The target was the septal ring lytic transglycosylase RlpA family protein from Legionella, possibly a single domain of it.

Target sequence: MYAMTAAHPTLPFATRVRVKNLNNGRTILVRITDRGPFLSNRIIDLSFAAAKKLGIKGIAPVEIEVV

Starting antibody Fv, numbered sequentially along each chain: VH: QVQLQQSGSELVRPGASVKLSCKASGYIFIGSKMHWVKQRPGQGLEWIGTIDPYRLYAYYDEKFKNKATLTVDTSSSTAFMQLSSLTSEDSAVYFCTRESVDDDPFFLFAYWGQGTLVTVSA VL: QAVVTQESALTTSPGETVTLTCRSSTGAVTESNFPNWVQEKPDHFFTGLIGDTSNRVPGVPARFSGSLIGHKAALTITGAQTEDESVYFCALKYDTISVFGGGTKLTVL

In silico complex, binder last:
């Protein structure tokens, strides 16, 4: 089973994370494959496809859960 | 099908700069990071750096931070690497290679360009 | 700086099973290093073989498999063929950078 990807400042690579868009209630499963974001109050940066599937343009409030 | 077409050979003088290109087709350009790799005879492969055309940031190996600059032009689906202050140590074949992040499975170096020979002549 | 180490050369015969290994100077190789394997054929022709430890790039023959064995990444060729004579590189990701091994020259006699 393959998963979409994201960047996280500290989680181990290959960690699976469920991400919920708090604006629309959509969820996706991603794997951590990169570092960042390192600035501001962003907690995760989604790949292009992950952001599109989650219905995010720009910045949105999300909730993350390590699976 | 994924294709990475690199620019032609370069013959340059020491101290000059050169900008290499890598035109991508067959996938969504901003969906994948692009890596650059150096190969000198007898030296194997050296990873130079990567650029994320969606997030518009780049990471470099420490050896190349003051040598290489990675950029993209998303309107033409083209990645670029500029090499500055060229010396004989920069004579090599340079490759672009695509990371696959949005299509399963995840690959760092699945698809390769044909390489660009850079020759720095004294 | 991490060093990625591979056998410099291996010899096999058509039909034999051969395993190439990829070791990290920083410790055990894990899935968090996203082990990748790349083949170099003559005249600087590079193709990806394996990524994410064990996933074959589309079009790669089933005789190529990737795994983690004994704290190393491994590329196994089950039933080697003469066209598999090549140089094989592994690569490991360490945080934001990647490091290639020195390459293994595989000879198929």
């Amino acid at each position: 089973m393959y998963a979409m990807t994201a960047a996280h400042p500290t989680l181990p690579f290959a960690t699976r994370v469920r991400v919920k868009n708090l604006n629309n209630g959509r969820t996706i499963l991603v794997r951590i494959t990169d570092r960042g974001p390192f600035l501001s109050n962003r907690i995760i940066d989604l790949s292009f496809a992950a952001a599109k599937k989650l219905g995010i343009k720009g910045i949105a409030p999300v909730e993350i859960e390590v699976v | 099908q994924v294709q990475l077409q690199q620019s032609g050979s370069e013959l340059v003088r020491p101290g000059a700069s050169v900008k290499l290109s890598c035109k991508a087709s067959g996938y969504i350009f901003i969906g994948s990071k692009m890596h650059w790799v150096k190969q000198r005879p007898g030296q194997g492969l050296e990873w130079i750096g990567t650029i994320d055309p969606y997030r518009l940031y780049a990471y470099y190996d420490e050896k190349f931070k003051n040598k290489a600059t990675l950029t993209v032009d998303t309107s033409s689906s083209t990645a670029f690497m500029q090499l500055s202050s060229l010396t004989s140590e920069d004579s090599a074949v340079y490759f672009c290679t695509r990371e696959s992040v949005d299509d399963d499975p995840f690959f760092l170096f699945a698809y390769w360009g044909q390489g660009t020979l850079v020759t720095v002549s004294a | 700086q991490a060093v990625v180490t591979q056998e410099s050369a291996l010899t096999t015969s058509p039909g034999e099973t051969v395993t190439l290994t990829c070791r990290s100077s920083t410790g055990a190789v894990t899935e968090s290093n996203f082990p990748n394997w790349v083949q170099e054929k003559p005249d600087h022709f590079f193709t990806g073989l394996i990524g994410d430890t064990s996933n074959r790039v589309p079009g790669v023959p089933a005789r190529f498999s990737g795994s983690l064995i004994g704290h190393k990444a491994a590329l196994t060729i089950t039933g080697a063929q003469t066209e598999d004579e090549s140089v094989y590189f592994c690569a490991l990701k360490y945080d934001t950078i990647s490091v290639f091994g020195g390459g293994t020259k595989l000879t198929v006699l």

Nothing was tested at the bench, so all structures and effects on binding described here are computed predictions.

## Trial 1: heavy Pro105

Replacing heavy proline 105 with glycine was predicted to be neutral. In CDR-H3, the proline had made no consistent contact with the target, and the glycine only grazed target Tyr2. Glycine frees a backbone that proline restrains, but that freedom apparently mattered little here. The starting sequence remained the working design.

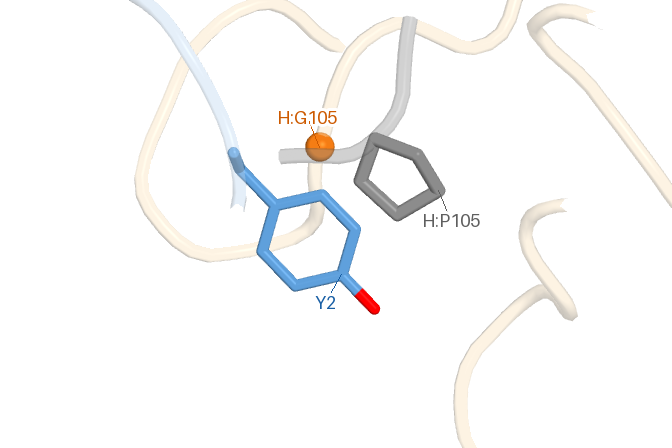
Heavy proline 105 to glycine near target Tyr2, with the old side chain gray, the new one orange and target residues blue, as in all the close-ups. Throughout, dashed lines are the polar contacts of just the one model drawn; some don't hold up in repeat predictions, and the text doesn't count them.

## Trial 2: heavy Arg55 and Asp104

Heavy arginine 55 to serine, together with heavy aspartate 104 to valine, ranked lower than the working design and was dropped. Arg55, in CDR-H2, had lain against target Asp45 and hydrogen-bonded to the backbone of Asp45 and Leu46. Asp104, in CDR-H3, had merely brushed target Tyr2 and Ala3. The variant could not be placed reliably on the target. Serine may have been too short to cover what arginine reached, although the valine could also have been responsible.

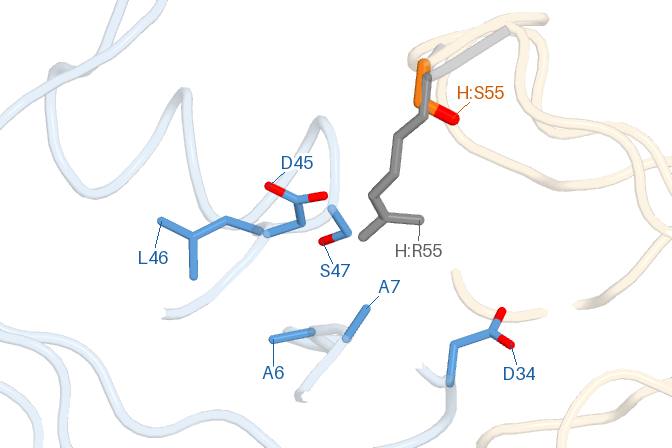
Heavy arginine 55 to serine, with target residues including Asp45, Leu46 and Ser47.

## Trial 3: light Asp52

With light aspartate 52 changed to lysine, the antibody was predicted to bind far more weakly, and the replacement was discarded. This CDR-L2 aspartate had formed a salt bridge with target Arg31. The lysine variant had no dependable modelled position, so its contacts were unknown. The likely explanation was loss of the charge pair, perhaps aggravated by bringing two positive side chains together.

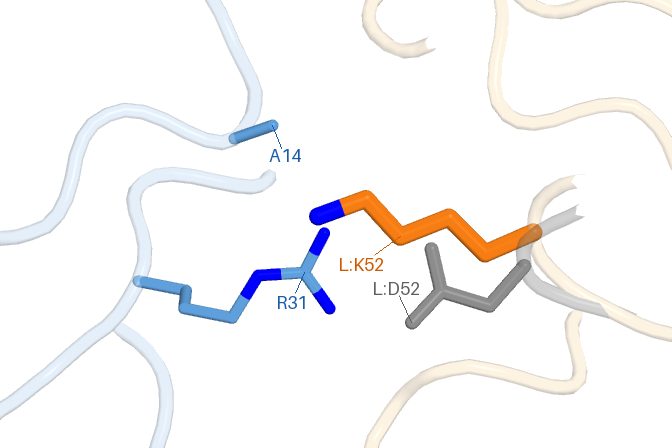
Light aspartate 52 to lysine, laid onto the earlier design's pose, with target Ala14 and Arg31.

## Trial 4: heavy Tyr54 and Pro105

The pairing of heavy tyrosine 54 to phenylalanine with heavy proline 105 to serine ranked about level with the working design. In CDR-H2, Phe54 rested against target Ser47 and Phe48 just as the tyrosine had, suggesting that the ring mattered more than its hydroxyl. Ser105, like the proline, had no lasting contact. Elsewhere, heavy Val101 gained packing against target Ala3, and heavy Asp104 gained a backbone hydrogen bond with target Arg31. These additions brought no net benefit, and neither replacement was kept.

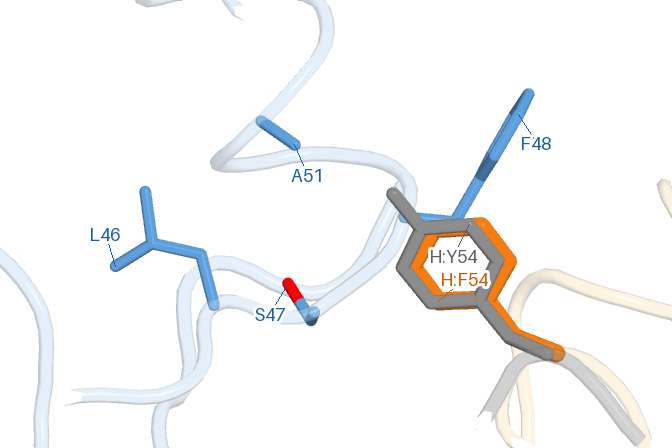
Heavy tyrosine 54 to phenylalanine, with target Leu46, Ser47, Phe48 and Ala51.

## Trial 5: light Phe34 and Thr96

Light phenylalanine 34 to leucine and light threonine 96 to tyrosine were jointly predicted to be strongly deleterious, and were set aside. Phe34, in CDR-L1, had packed against target Phe13, Ala14 and Thr33, whereas Thr96, in CDR-L3, had only skimmed target Asp34 and Arg35. No trustworthy arrangement of the complex emerged. Leucine is hydrophobic but lacks a broad, flat ring, and tyrosine might have crowded the space around position 96. This trial could not separate those possibilities.

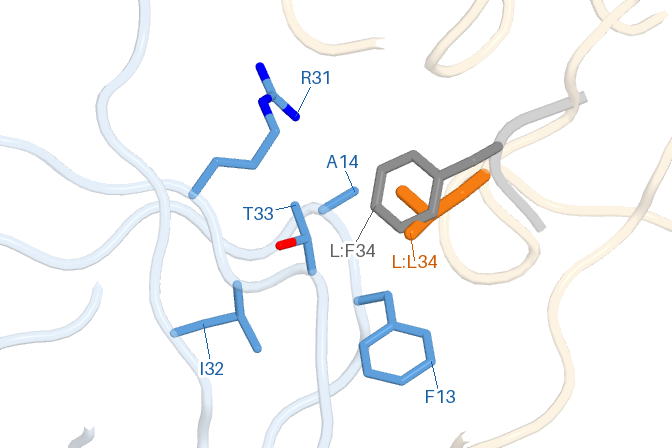
Light phenylalanine 34 to leucine, with target residues including Phe13, Ala14 and Thr33.

## Trial 6: heavy Tyr59 and light Ser32

A variant carrying heavy tyrosine 59 to glycine and light serine 32 to aspartate ranked lower and was not retained. Tyr59, in CDR-H2, had made glancing contact with target Asp34, Arg35 and Phe38. Ser32, in CDR-L1, had nestled against target Phe13 and hydrogen-bonded to its backbone. How the variant would sit was uncertain. A charged aspartate cannot donate a hydrogen bond as serine does, and glycine removes a whole aromatic side chain, so either replacement could have contributed.

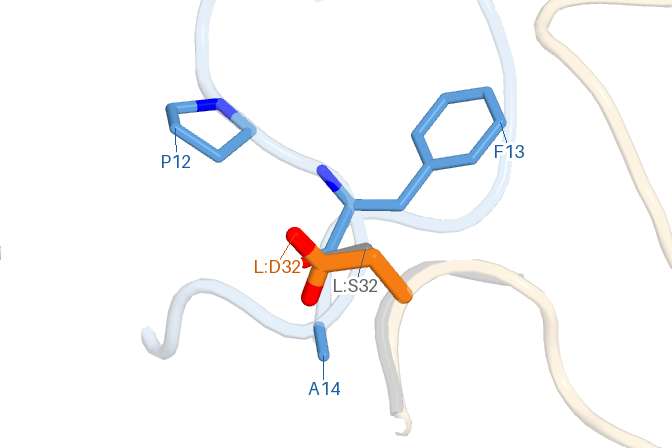
Light serine 32 to aspartate, with target Pro12, Phe13 and Ala14.

## Trial 7: heavy Ile28 and light Asp95

Heavy isoleucine 28 to threonine, combined with light aspartate 95 to glutamine, ranked higher, and both entered the working design. In CDR-H1, the smaller threonine preserved the isoleucine's packing against target Phe48. In CDR-L3, the aspartate's salt bridge with target Arg35 became a hydrogen bond from glutamine. The longer, neutral amide may have met the arginine at a better angle, or threonine may have suited a partly exposed position. The contacts did not clearly explain the gain, and neither replacement could be credited alone.

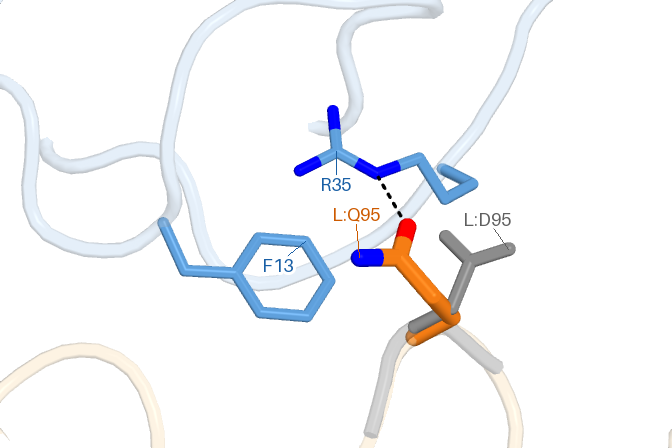
Light aspartate 95 to glutamine, with target Phe13 and Arg35.

## Trial 8: heavy Phe106 and light Lys93

Much weaker binding was predicted when heavy phenylalanine 106 went to aspartate and light lysine 93 to glycine, so the working design stood. Phe106, in CDR-H3, had pressed against target Thr33, and Lys93, in CDR-L3, had lain along target Phe13. The variant found no convincing placement. Both replacements removed nonpolar surface, since lysine has a long hydrocarbon stem beneath its charge. That plausibly cost packing, though each one's share was unresolved.

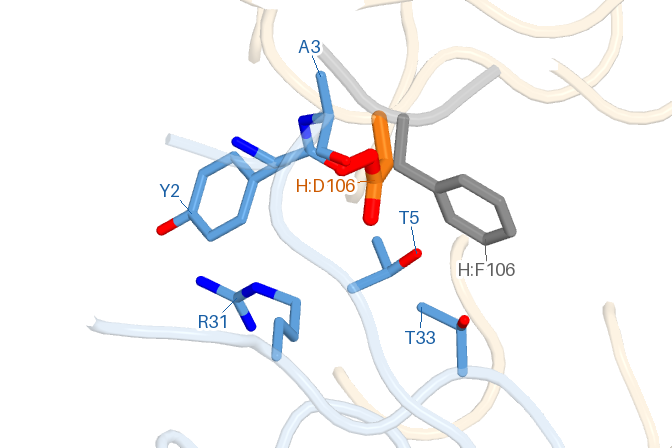
Heavy phenylalanine 106 to aspartate, with target residues including Thr5, Arg31 and Thr33.

## Trial 9: light Phe34

On its own, light phenylalanine 34 to asparagine ranked far lower and was rejected. The ring had spanned target Phe13, Ala14 and Thr33, and with asparagine the complex could not be modelled with confidence. A small polar amide was probably a poor substitute on this largely nonpolar patch. The result isolated position 34 as sensitive and was consistent with leucine having contributed to the decline in trial 5.

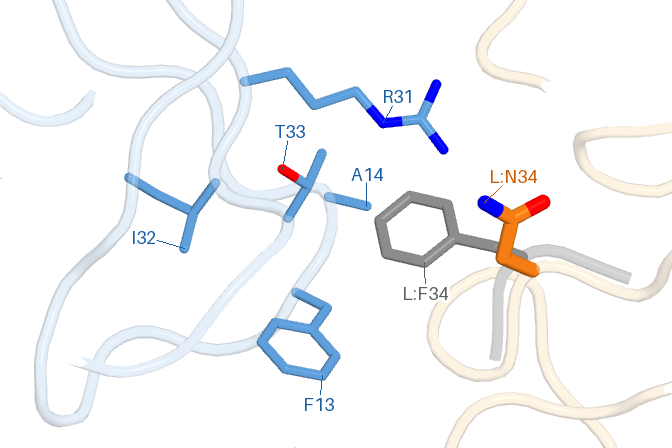
Light phenylalanine 34 to asparagine, with target residues including Phe13, Ala14 and Thr33.

## Trial 10: heavy Tyr57 and light Glu31

Changing heavy tyrosine 57 to glutamine and light glutamate 31 to methionine was predicted to be neutral, and the pair was not adopted. Tyr57, in CDR-H2, had just reached target Asp45, while Glu31, in CDR-L1, had leaned on target Ala14. Neither new residue held a consistent contact. Losing these interactions without an evident penalty suggested that they were peripheral.

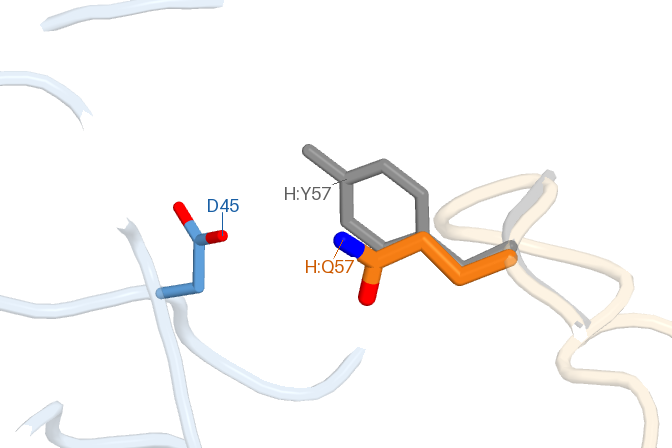
Heavy tyrosine 57 to glutamine, with target Asp45.

## Trial 11: heavy Arg55

Heavy arginine 55 to tyrosine was predicted to be beneficial and joined the working design. At this stage the arginine had packed against target Asp45 and hydrogen-bonded to its backbone. Tyrosine covered both Asp45 and Leu46 and hydrogen-bonded to the Leu46 backbone. Elsewhere, light Lys93 gained packing with target Asp34, while heavy Asp102 lost its packing with target Ala49.

Despite its proximity to an aspartate, the arginine had shown no salt bridge. The site seemed to reward a large side chain able to pack and reach the backbone, a reading that also fitted the serine variant in trial 2.

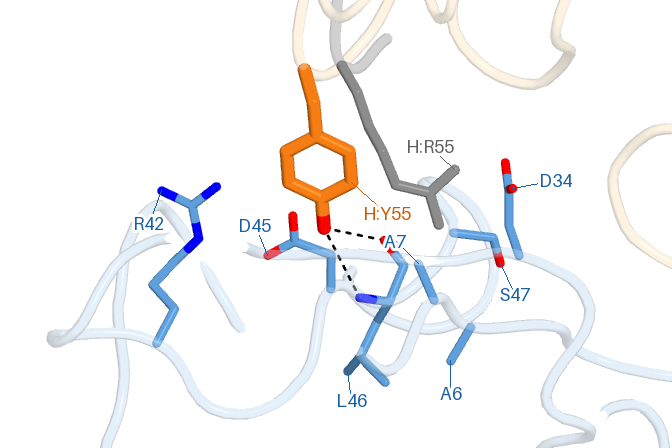
Heavy arginine 55 to tyrosine, with target residues including Asp45, Leu46 and Ser47.

## Trial 12: heavy Ile30

The ranking was essentially unchanged by heavy isoleucine 30 to leucine, so isoleucine stayed. Both side chains packed against target Phe48 from CDR-H1. They have the same size and differ in branching, which this hydrophobic contact apparently did not distinguish.

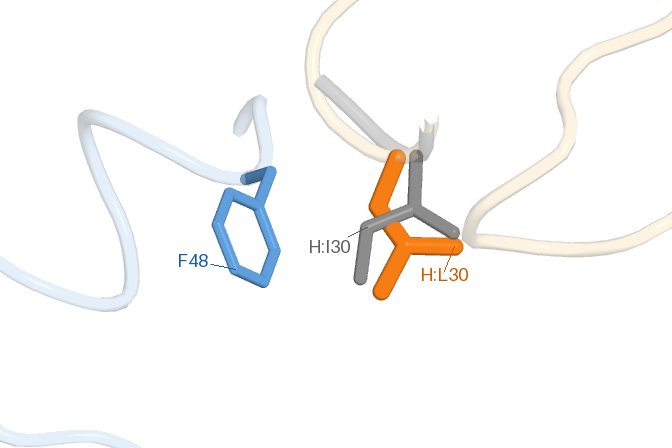
Heavy isoleucine 30 to leucine, with target Phe48.

## Trial 13: light Phe34

After light phenylalanine 34 was replaced with tyrosine, the antibody was predicted to bind more weakly, and phenylalanine was retained. Tyrosine kept the packing against target Phe13 and Thr33 but lost that against Ala14, instead hydrogen-bonding to the backbone of target Ala14 and Ile32. Those bonds may not have repaid the cost of stripping water from the hydroxyl or shifting the ring. The decline was milder than in the leucine and asparagine variants, suggesting that this site preferred an aromatic ring, ideally without a polar tip.

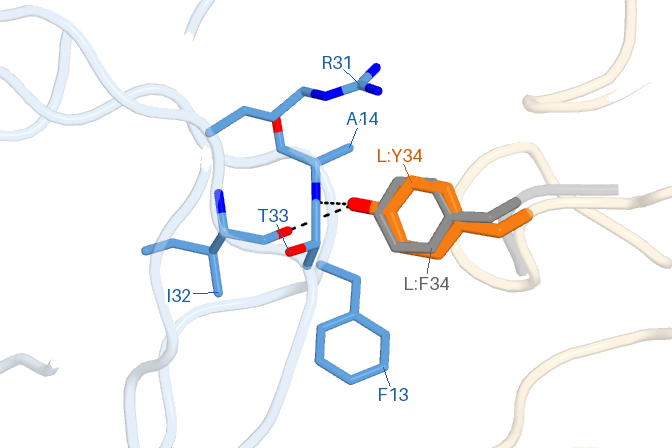
Light phenylalanine 34 to tyrosine, with target residues including Phe13, Ala14, Ile32 and Thr33.

## Trial 14: heavy Phe106

Heavy phenylalanine 106 to asparagine was predicted to be strongly deleterious and was not carried forward. Where the ring had packed against target Thr33, asparagine made only faint contact with Thr33 and Arg31. The light chain was affected too: Phe34 lost its packing with target Ala14, and Lys93 lost its packing with target Asp34 while gaining a hydrogen bond to the Thr33 backbone. The heavy-chain ring therefore seemed to support neighbouring contacts as well as its own. Its loss could also have accounted for much of the decline in trial 8.

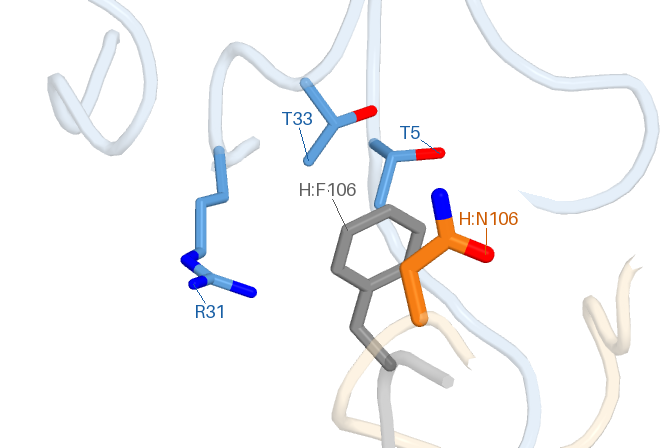
Heavy phenylalanine 106 to asparagine, with target Thr5, Arg31 and Thr33.

## Trial 15: heavy Asp103

Tighter binding was predicted for heavy aspartate 103 to proline, which became part of the working design. This CDR-H3 residue itself did little at the interface: aspartate had brushed target Tyr2, Ala3 and Met4, and proline brushed Tyr2 and Met4. The gains appeared next door, where heavy Asp102 now packed against target Met4 and hydrogen-bonded to both the backbone and side chain of target Thr5. Proline probably helped by restraining the loop in a shape that presented Asp102 to this strand, though removing a charge may also have mattered.

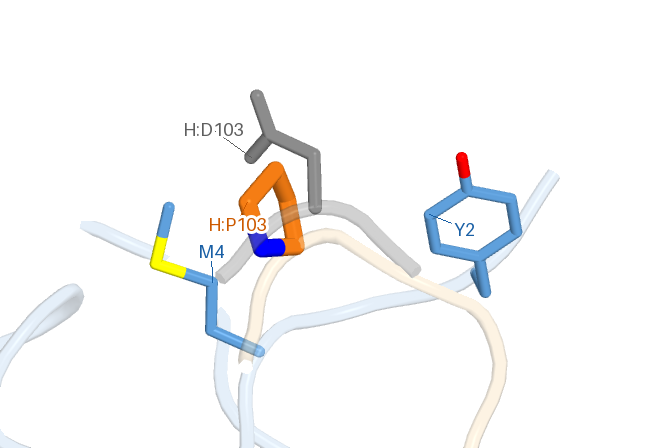
Heavy aspartate 103 to proline, with target Tyr2 and Met4.

## Trial 16: light Asp52

Light aspartate 52 to glycine ranked far lower, leaving the working design unchanged. The salt bridge with target Arg31 disappeared, and glycine made no stable contact in its place. Hydrogen bonds from heavy Tyr59 to the target's Arg35 backbone and from light Lys93 to its Thr33 backbone were also lost. Because glycine introduced no positive charge, repulsion alone could not explain both this result and trial 3. The aspartate's pairing with Arg31 appeared to anchor the wider interface.

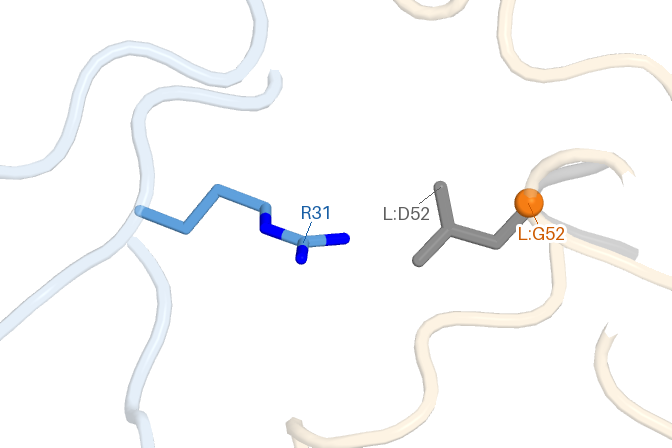
Light aspartate 52 to glycine, with target Arg31.

## The final design

The best design came from trial 15 and ranked far higher than the start, with a confidently predicted interface. It carried heavy isoleucine 28 to threonine, arginine 55 to tyrosine and aspartate 103 to proline, plus light aspartate 95 to glutamine.

Final sequence: VH: QVQLQQSGSELVRPGASVKLSCKASGYTFIGSKMHWVKQRPGQGLEWIGTIDPYYLYAYYDEKFKNKATLTVDTSSSTAFMQLSSLTSEDSAVYFCTRESVDPDPFFLFAYWGQGTLVTVSA VL: QAVVTQESALTTSPGETVTLTCRSSTGAVTESNFPNWVQEKPDHFFTGLIGDTSNRVPGVPARFSGSLIGHKAALTITGAQTEDESVYFCALKYQTISVFGGGTKLTVL

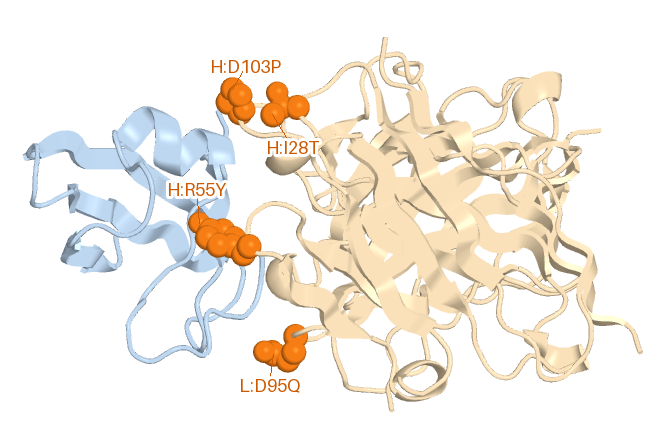
The whole final complex, with the target pale blue, the antibody pale orange and side chains that differ from the start as orange spheres.

## What the target wanted

The predictions most clearly favored an aspartate at light 52 facing target Arg31, and phenylalanines at light 34 and heavy 106 covering the patch formed by target Phe13, Ala14 and Thr33. They also favored tyrosine at heavy 55 against target Asp45 and Leu46, and proline at heavy 103, which seemed to position Asp102 for hydrogen bonding with target Thr5.

Around target Phe48, they accepted threonine or isoleucine at heavy 28, isoleucine or leucine at heavy 30, and either tyrosine or phenylalanine at heavy 54. A neutral hydrogen-bonding glutamine at light 95 sufficed for target Arg35. Heavy Lys33 and light Lys93 formed salt bridges with target Asp34 in the final model, and light Ser32 bonded to the Phe13 backbone, although none was tested alone. Heavy 57 and 105 and light 31 appeared tolerant.

The predictions argued against removing or reversing the charge at light 52, putting small polar residues in place of either central phenylalanine, and trading the close packing at light 34 for extra hydrogen bonds.